Client: The target is the DNA mismatch repair protein MutS from Acidobacteriota, possibly just one domain of it.

Target sequence: MTEDEQPVELPIEDSIDLHTFAPRDIPDVVASYLEAAQEAGFEEVRIIHGRGIGVQKERVRGVLEKSALVEAFEEATPDRGGWGATVVRLARLRSS

Starting minibinder: DNNEEEYSPEARRQQFQTLLRLYRESLAQLREVEADDSLSDEERERRAARIRRRIERFRPFLRKFDQ

Structure prediction before any mutation:
Amino acid sequence: MTEDEQPVELPIEDSIDLHTFAPRDIPDVVASYLEAAQEAGFEEVRIIHGRGIGVQKERVRGVLEKSALVEAFEEATPDRGGWGATVVRLARLRSS
Amino acid sequence: DNNEEEYSPEARRQQFQTLLRLYRESLAQLREVEADDSLSDEERERRAARIRRRIERFRPFLRKFDQ
């Protein structure tokens, strides 16, 4: 059963990897991802921002703090990315 | 391994693929909302409008990284 590999056209997932993005681009990409994830029905997502000197992490968390789509966020556990990733709990879209 | 993460061709390709996936998903979400007969007209338009604004945000962004 070796043919379960998929091309890159998969639907949006419950994580996004932003470690290659410049800090100035982070706010728009994060906002767009959160909207798309909420529309897709995800309750929890993980944003991978990397471990560098923390500039990306601060930009991501600044967006999360201001977003009406975010109920809570926290640093990922070590096996899910540690401080190189942030786990986000999303507000429900409308049908709560 | 510092914060110079977007300068290689591989990094730029990853950035573009990430943005393109989000854009394509947004287009698919718009089609699904517009075709969803279970939504009231008001809810369909509200959700579609948010998705359309997101799509418009992507166009200049994709052009920036495609060049």

All structures and binding effects here are computational predictions, with no experimental measurement behind them.

What does E5→D/R47→K do to the binder?

Consultant: Predicted binding is reduced. R47, on the binder's second helix, forms a salt bridge with target E39 and rests against L93, whereas lysine holds neither contact here. Binder R50 also loses its packing against target E35, although binder Y7 gains contact with T20. Position 5, in a loop, makes no lasting contact either way, so the loss of arginine's reach is the likelier cause.

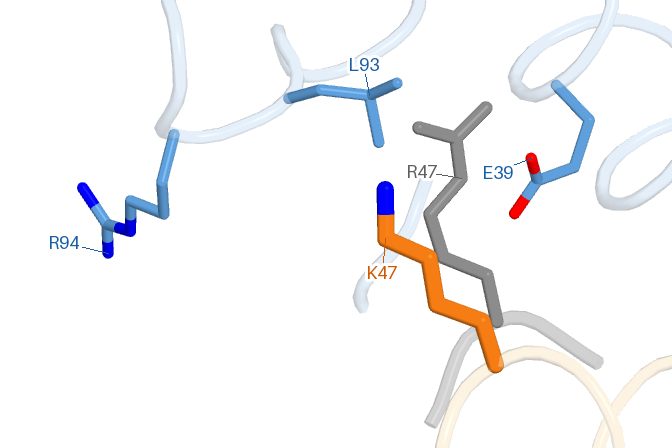
R47→K near target E39, L93 and R94, with the old side chain gray, the new one orange and target residues blue. These views use one predicted model apiece and draw its polar contacts as dashes; the text counts only contacts that most of the models share.

Client: What about E5→Q/E25→I?

Consultant: Predicted binding is essentially unchanged. On the first helix, isoleucine lies against target I12 just as glutamate does, and position 5 remains unengaged. A more hydrophobic partner for I12 brings no evident benefit, so the starting design remains the parent sequence.

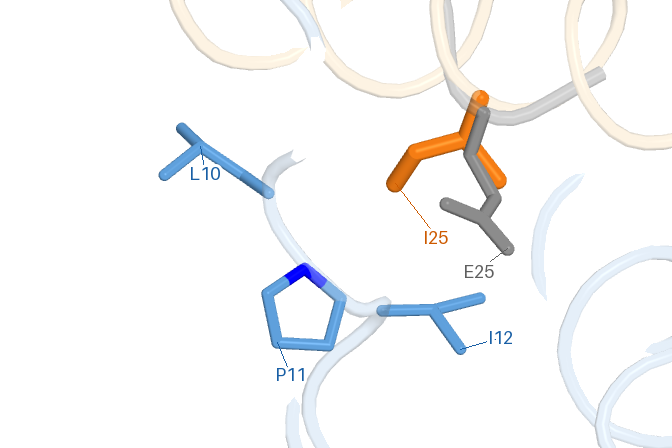
E25→I beside target L10, P11 and I12.

Client: And L19→M/R50→N?

Consultant: Predicted affinity falls. R50, on the second helix, packs against target E35, hydrogen-bonds to Q38 and forms a salt bridge with E39. The short, neutral asparagine only grazes E35. On the first helix, M19 keeps leucine's contact with target F21 and adds V29, while binder K64 loses its salt bridge to D25. The lost charge pairs plausibly outweigh the added packing.

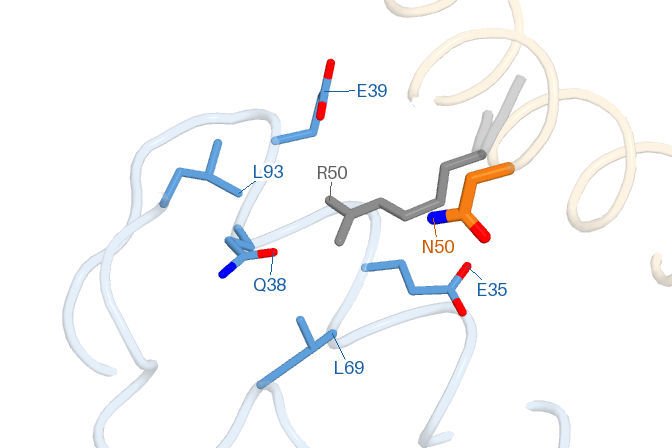
R50→N with target E35, Q38 and E39.

Client: How does E5→P/R21→H fare?

Consultant: The modelled interface is about as good as before. H21, on the first helix, settles against target L10, which arginine only brushes, and P5 has no stable partner. The extra packing yields no clear gain, and neither mutation is kept.

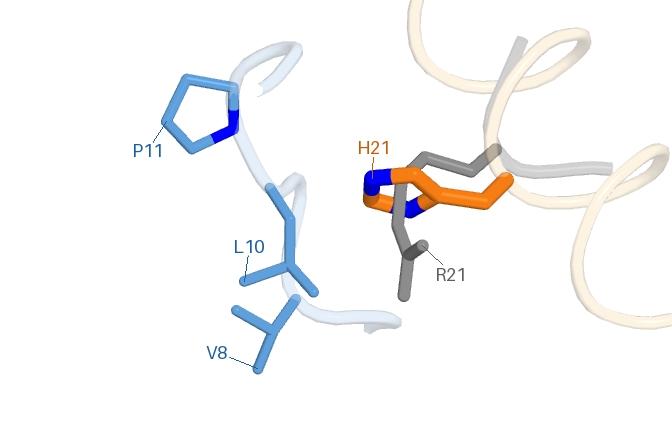
R21→H near target V8, L10 and P11.

Client: What happens with R50→L/F58→H?

Consultant: The modelled interface deteriorates. Leucine cannot pair with an acid, and it retains none of R50's contacts with target E35, Q38 and E39. Further along that helix, H58 barely reaches target S32, where phenylalanine packs. Binder L22 picks up S32, but binder I51 loses E39 and K64 loses its salt bridge to D25. Either mutation could contribute.

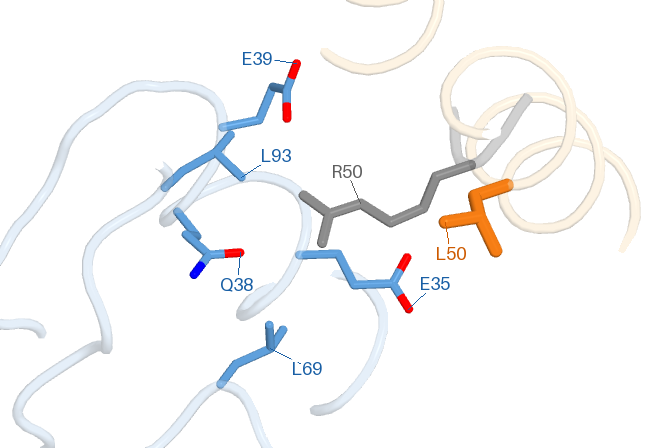
R50→L facing target E35, Q38 and E39.

Client: What does E6→Y/R21→H give?

Consultant: Predicted binding is improved. E6, in the binder's N-terminal loop, has no lasting contact, but tyrosine spreads across target T20, F21, A22 and P23, a largely nonpolar stretch that suits an aromatic ring. H21 packs against target L10 and now hydrogen-bonds to the P11 backbone, and binder Y7 gains a hydrogen bond to target R24. Since R21→H brings no gain alongside E5→P, Y6 is probably the main contributor. This variant becomes the parent sequence.

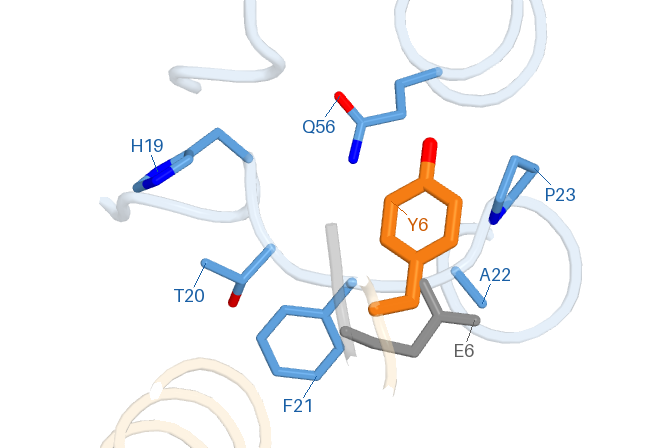
E6→Y with target T20, F21, A22 and P23.

Client: On that parent, what about D1→G/A11→L?

Consultant: Predicted affinity falls. Leucine, on the first helix, packs against target T20, which alanine hardly reaches in this parent, and position 1 stays free of the target. Binder L19 also gains target V29, and binder R24 forms a salt bridge with target E9. These added contacts do not explain the decline.

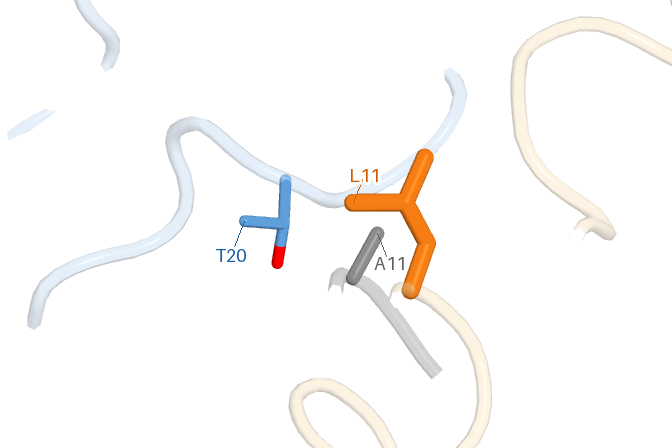
A11→L next to target T20.

Client: And Q15→Y/I51→F?

Consultant: Predicted binding is sharply reduced, and no reliable bound arrangement emerges. In the parent sequence, Q15 on the first helix hydrogen-bonds to the target's T20 backbone and packs against T20 and F21, while I51 on the second lies against E39. Bulky rings may not fit these sites, and tyrosine is unlikely to reproduce glutamine's hydrogen bond. The two effects cannot be separated.

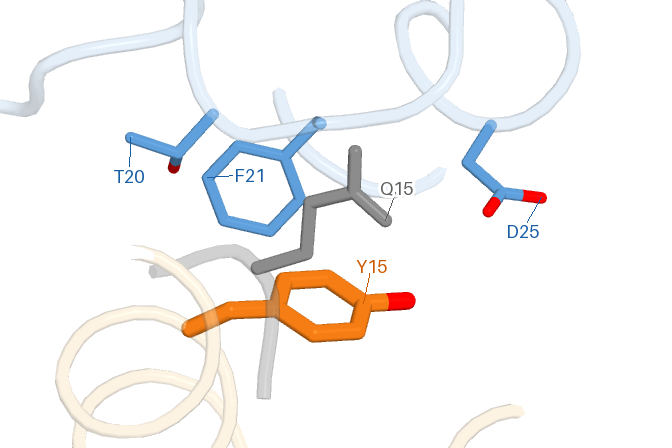
Q15→Y near target T20, F21 and D25.

Client: What is the effect of D1→E/L22→K?

Consultant: The modelled interface deteriorates severely, leaving the binder without a dependable placement. L22, on the first helix, sits against target I12 and Y33 in the parent sequence. Lysine would put a charge into that hydrophobic patch, which seems a likelier cause than a conservative mutation at the unengaged N-terminus.

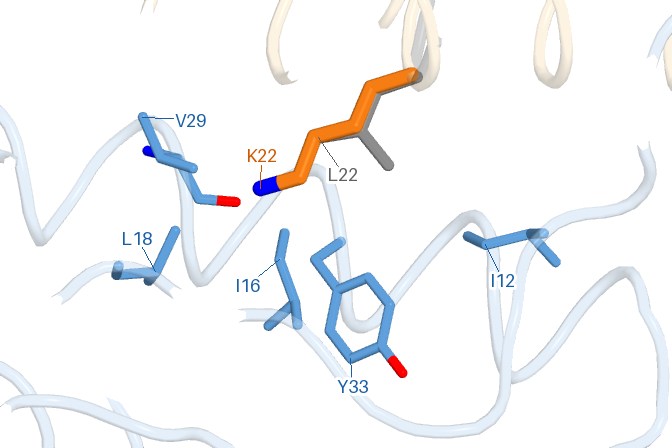
L22→K, laid onto the parent's pose, among target I12, I16, V29 and Y33.

Client: How about R24→H/R47→W?

Consultant: Predicted binding is reduced. Tryptophan packs against target L93 and R94 but gives up R47's salt bridge to E39. Binder R50 and R54 make new contacts with E39, while binder Q29 loses its packing there. On the first helix, H24 hydrogen-bonds to and packs against target E9, where arginine has no regular partner. I infer that these gains do not replace the charge pair at position 47.

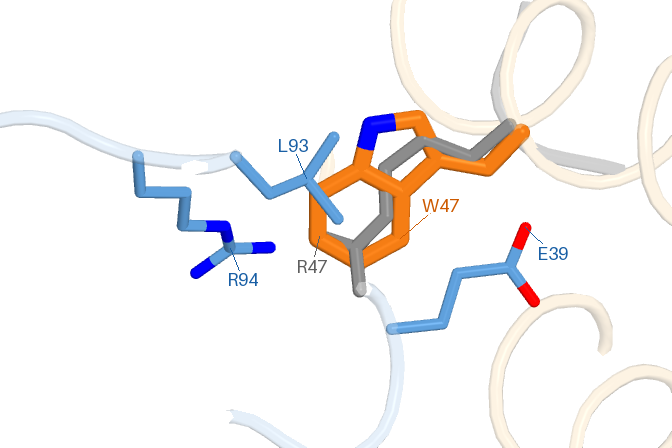
R47→W beside target E39, L93 and R94.

Client: What does R24→E/R54→G do?

Consultant: Predicted affinity falls. R54, on the second helix, lies along target S32, E35 and A36 and forms a salt bridge with E35. Glycine leaves only a faint touch on E35 and may also loosen the helix. Binder R50 loses its packing on E35 too, though binder L19 gains V29 and F65 gains D25. Binder position 24 is unengaged with either residue, which points toward R54→G.

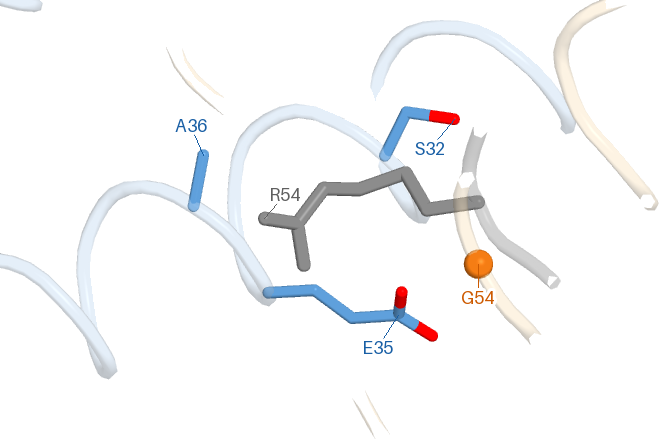
R54→G with target S32, E35 and A36.

Client: And R50→T/R54→N?

Consultant: Predicted binding is greatly reduced, with no convincing complex. These arginines supply salt bridges to target E39 and E35 in the parent sequence. Short, neutral replacements can offer neither their charge nor their long packing surfaces. Variants that lose just one of the pair suffer less, suggesting that the two share the work of holding this acidic patch.

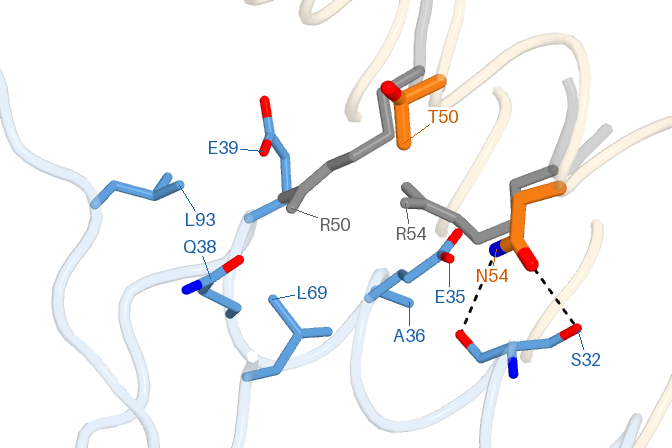
R50→T/R54→N facing target S32, E35, A36, Q38 and E39.

Client: What about Q14→E/L22→R?

Consultant: Predicted affinity falls steeply, and the binder's position becomes uncertain. In the parent sequence, Q14 on the first helix rests against target T20, and L22 against I12 and Y33. Arginine, like lysine, would bring a charge to that nonpolar site. The shared outcome implicates position 22, although the new acid at 14 may add to the damage.

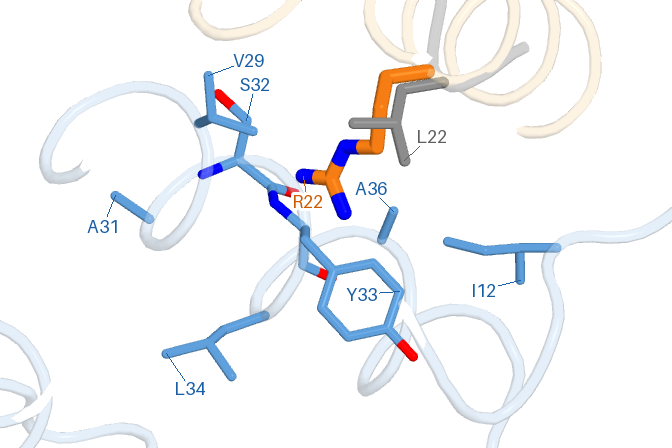
L22→R, laid onto the parent's pose, near target I12, V29, S32 and Y33.

Client: How does R54→M/F61→Y fare?

Consultant: The modelled interface deteriorates badly, to the point that no binding mode can be trusted. Methionine is long but cannot form R54's salt bridge with target E35. F61, on the second helix, packs against target D25 and D28 in the parent sequence, and an added hydroxyl might crowd them. The variant with glycine at 54 suffers less, so losing that arginine is probably only part of the explanation.

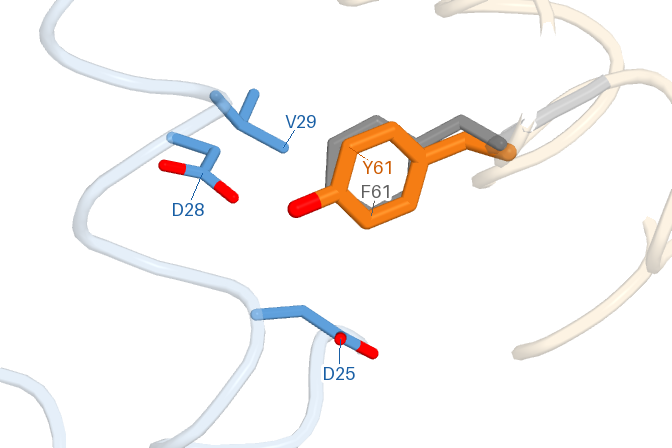
F61→Y, laid onto the parent's pose, beside target D25, D28 and V29.

Client: And Q15→S/R57→Y?

Consultant: Predicted binding is reduced drastically, without a credible bound structure. Serine is probably too short for Q15's hydrogen bond and packing around target T20 and F21. Tyrosine removes the charge that lets R57, on the second helix, pair with target E35. Both a larger and a smaller residue at 15 now accompany large losses, hinting at a precise fit, though each comes with another mutation.

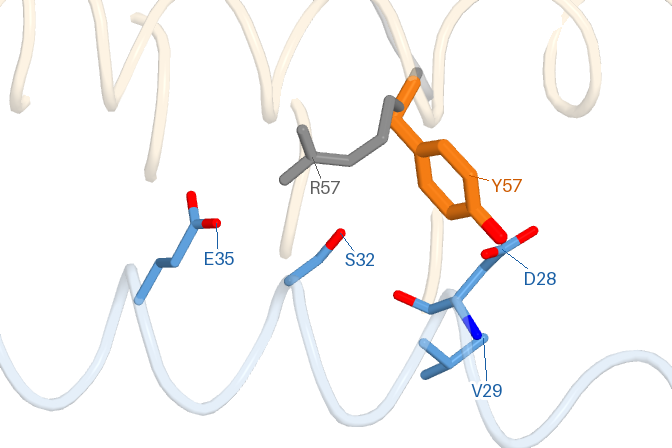
R57→Y, laid onto the parent's pose, near target D28, S32 and E35.

Client: What happens with A11→Y/F58→L?

Consultant: Predicted affinity rises. Tyrosine packs against target T20, which alanine scarcely touches, while leucine at 58 keeps only a glancing contact with S32 in place of phenylalanine's packing. A flat ring may suit the T20 surface, but leucine at 11 also reaches it in a poorer variant, so contact alone does not account for the gain. Neither mutation can be credited separately, and both enter the parent sequence.

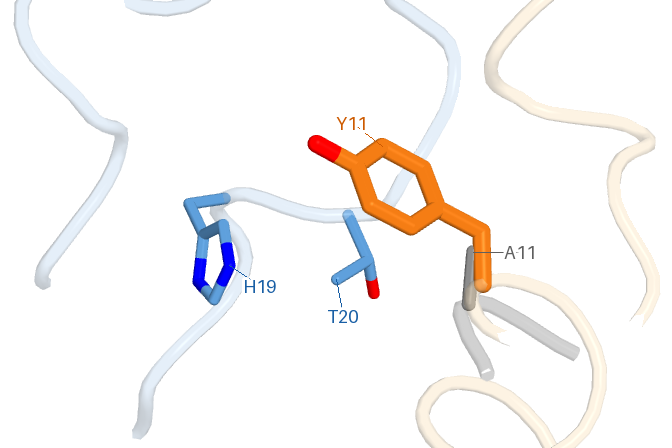
A11→Y beside target H19 and T20.

Client: From there, what does R47→K/R50→V do?

Consultant: Predicted binding is reduced. Lysine keeps the salt bridge to target E39 this time but loses L93. Valine just skims E35, giving up R50's hydrogen bond to Q38 and salt bridge to E39. Binder R24 gains packing against target V8. As with the other replacements at 50, a short, neutral side chain seems ill suited to this acidic surface.

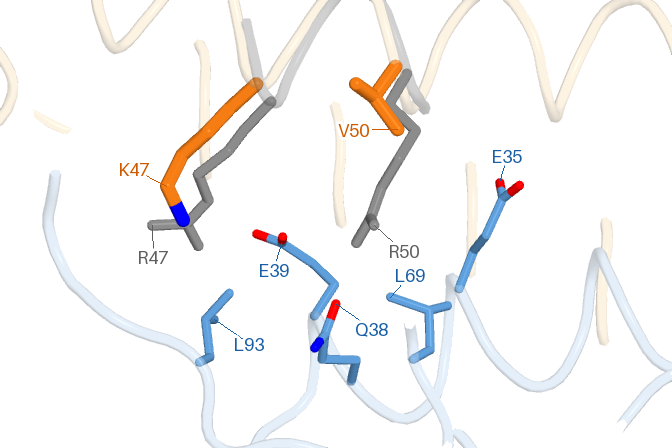
R47→K/R50→V with target E35, Q38, E39 and L93.

Client: Which design comes out best overall?

Consultant: The one carrying E6→Y/A11→Y/R21→H/F58→L. Its predicted binding is improved over the start, and its interface is modelled with confidence.

Final sequence: DNNEEYYSPEYRRQQFQTLLHLYRESLAQLREVEADDSLSDEERERRAARIRRRIERLRPFLRKFDQ

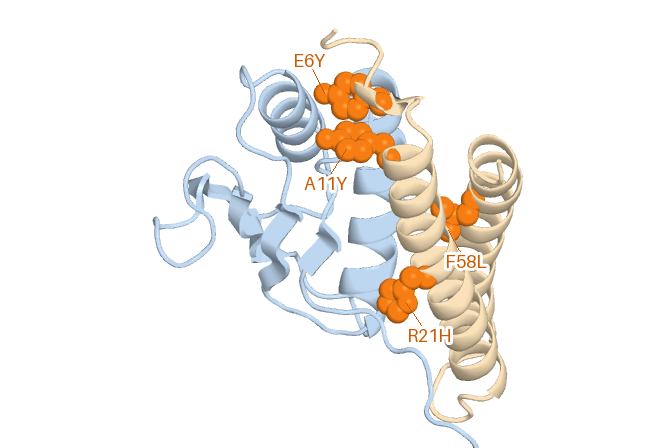
The final complex, with the target pale blue, the binder pale orange and side chains that differ from the start as orange spheres.

Client: What does this target want from a binder?

Consultant: The predictions favor long, positively charged side chains facing target E35 and E39, supplied by arginines at binder positions 47, 50, 54 and 57, with K64 pairing with target D25. They also favor nonpolar packing from the first helix, with binder L22 against target I12 and Y33, and binder T18 and L19 against F21. Around target T20, the best design keeps binder Q15 for its backbone hydrogen bond and adds tyrosines at 6 and 11, with the stronger evidence for Y6.

Binder positions 5, 21 and 25 appear tolerant of the mutations tried, and 58 need not be aromatic. The predictions argue against a positive charge at 22, replacing the interface arginines even with lysine at 47, or resizing Q15. Larger residues at 51 and 61 also warrant caution. Because every variant pairs two mutations, these preferences for individual positions remain inferences.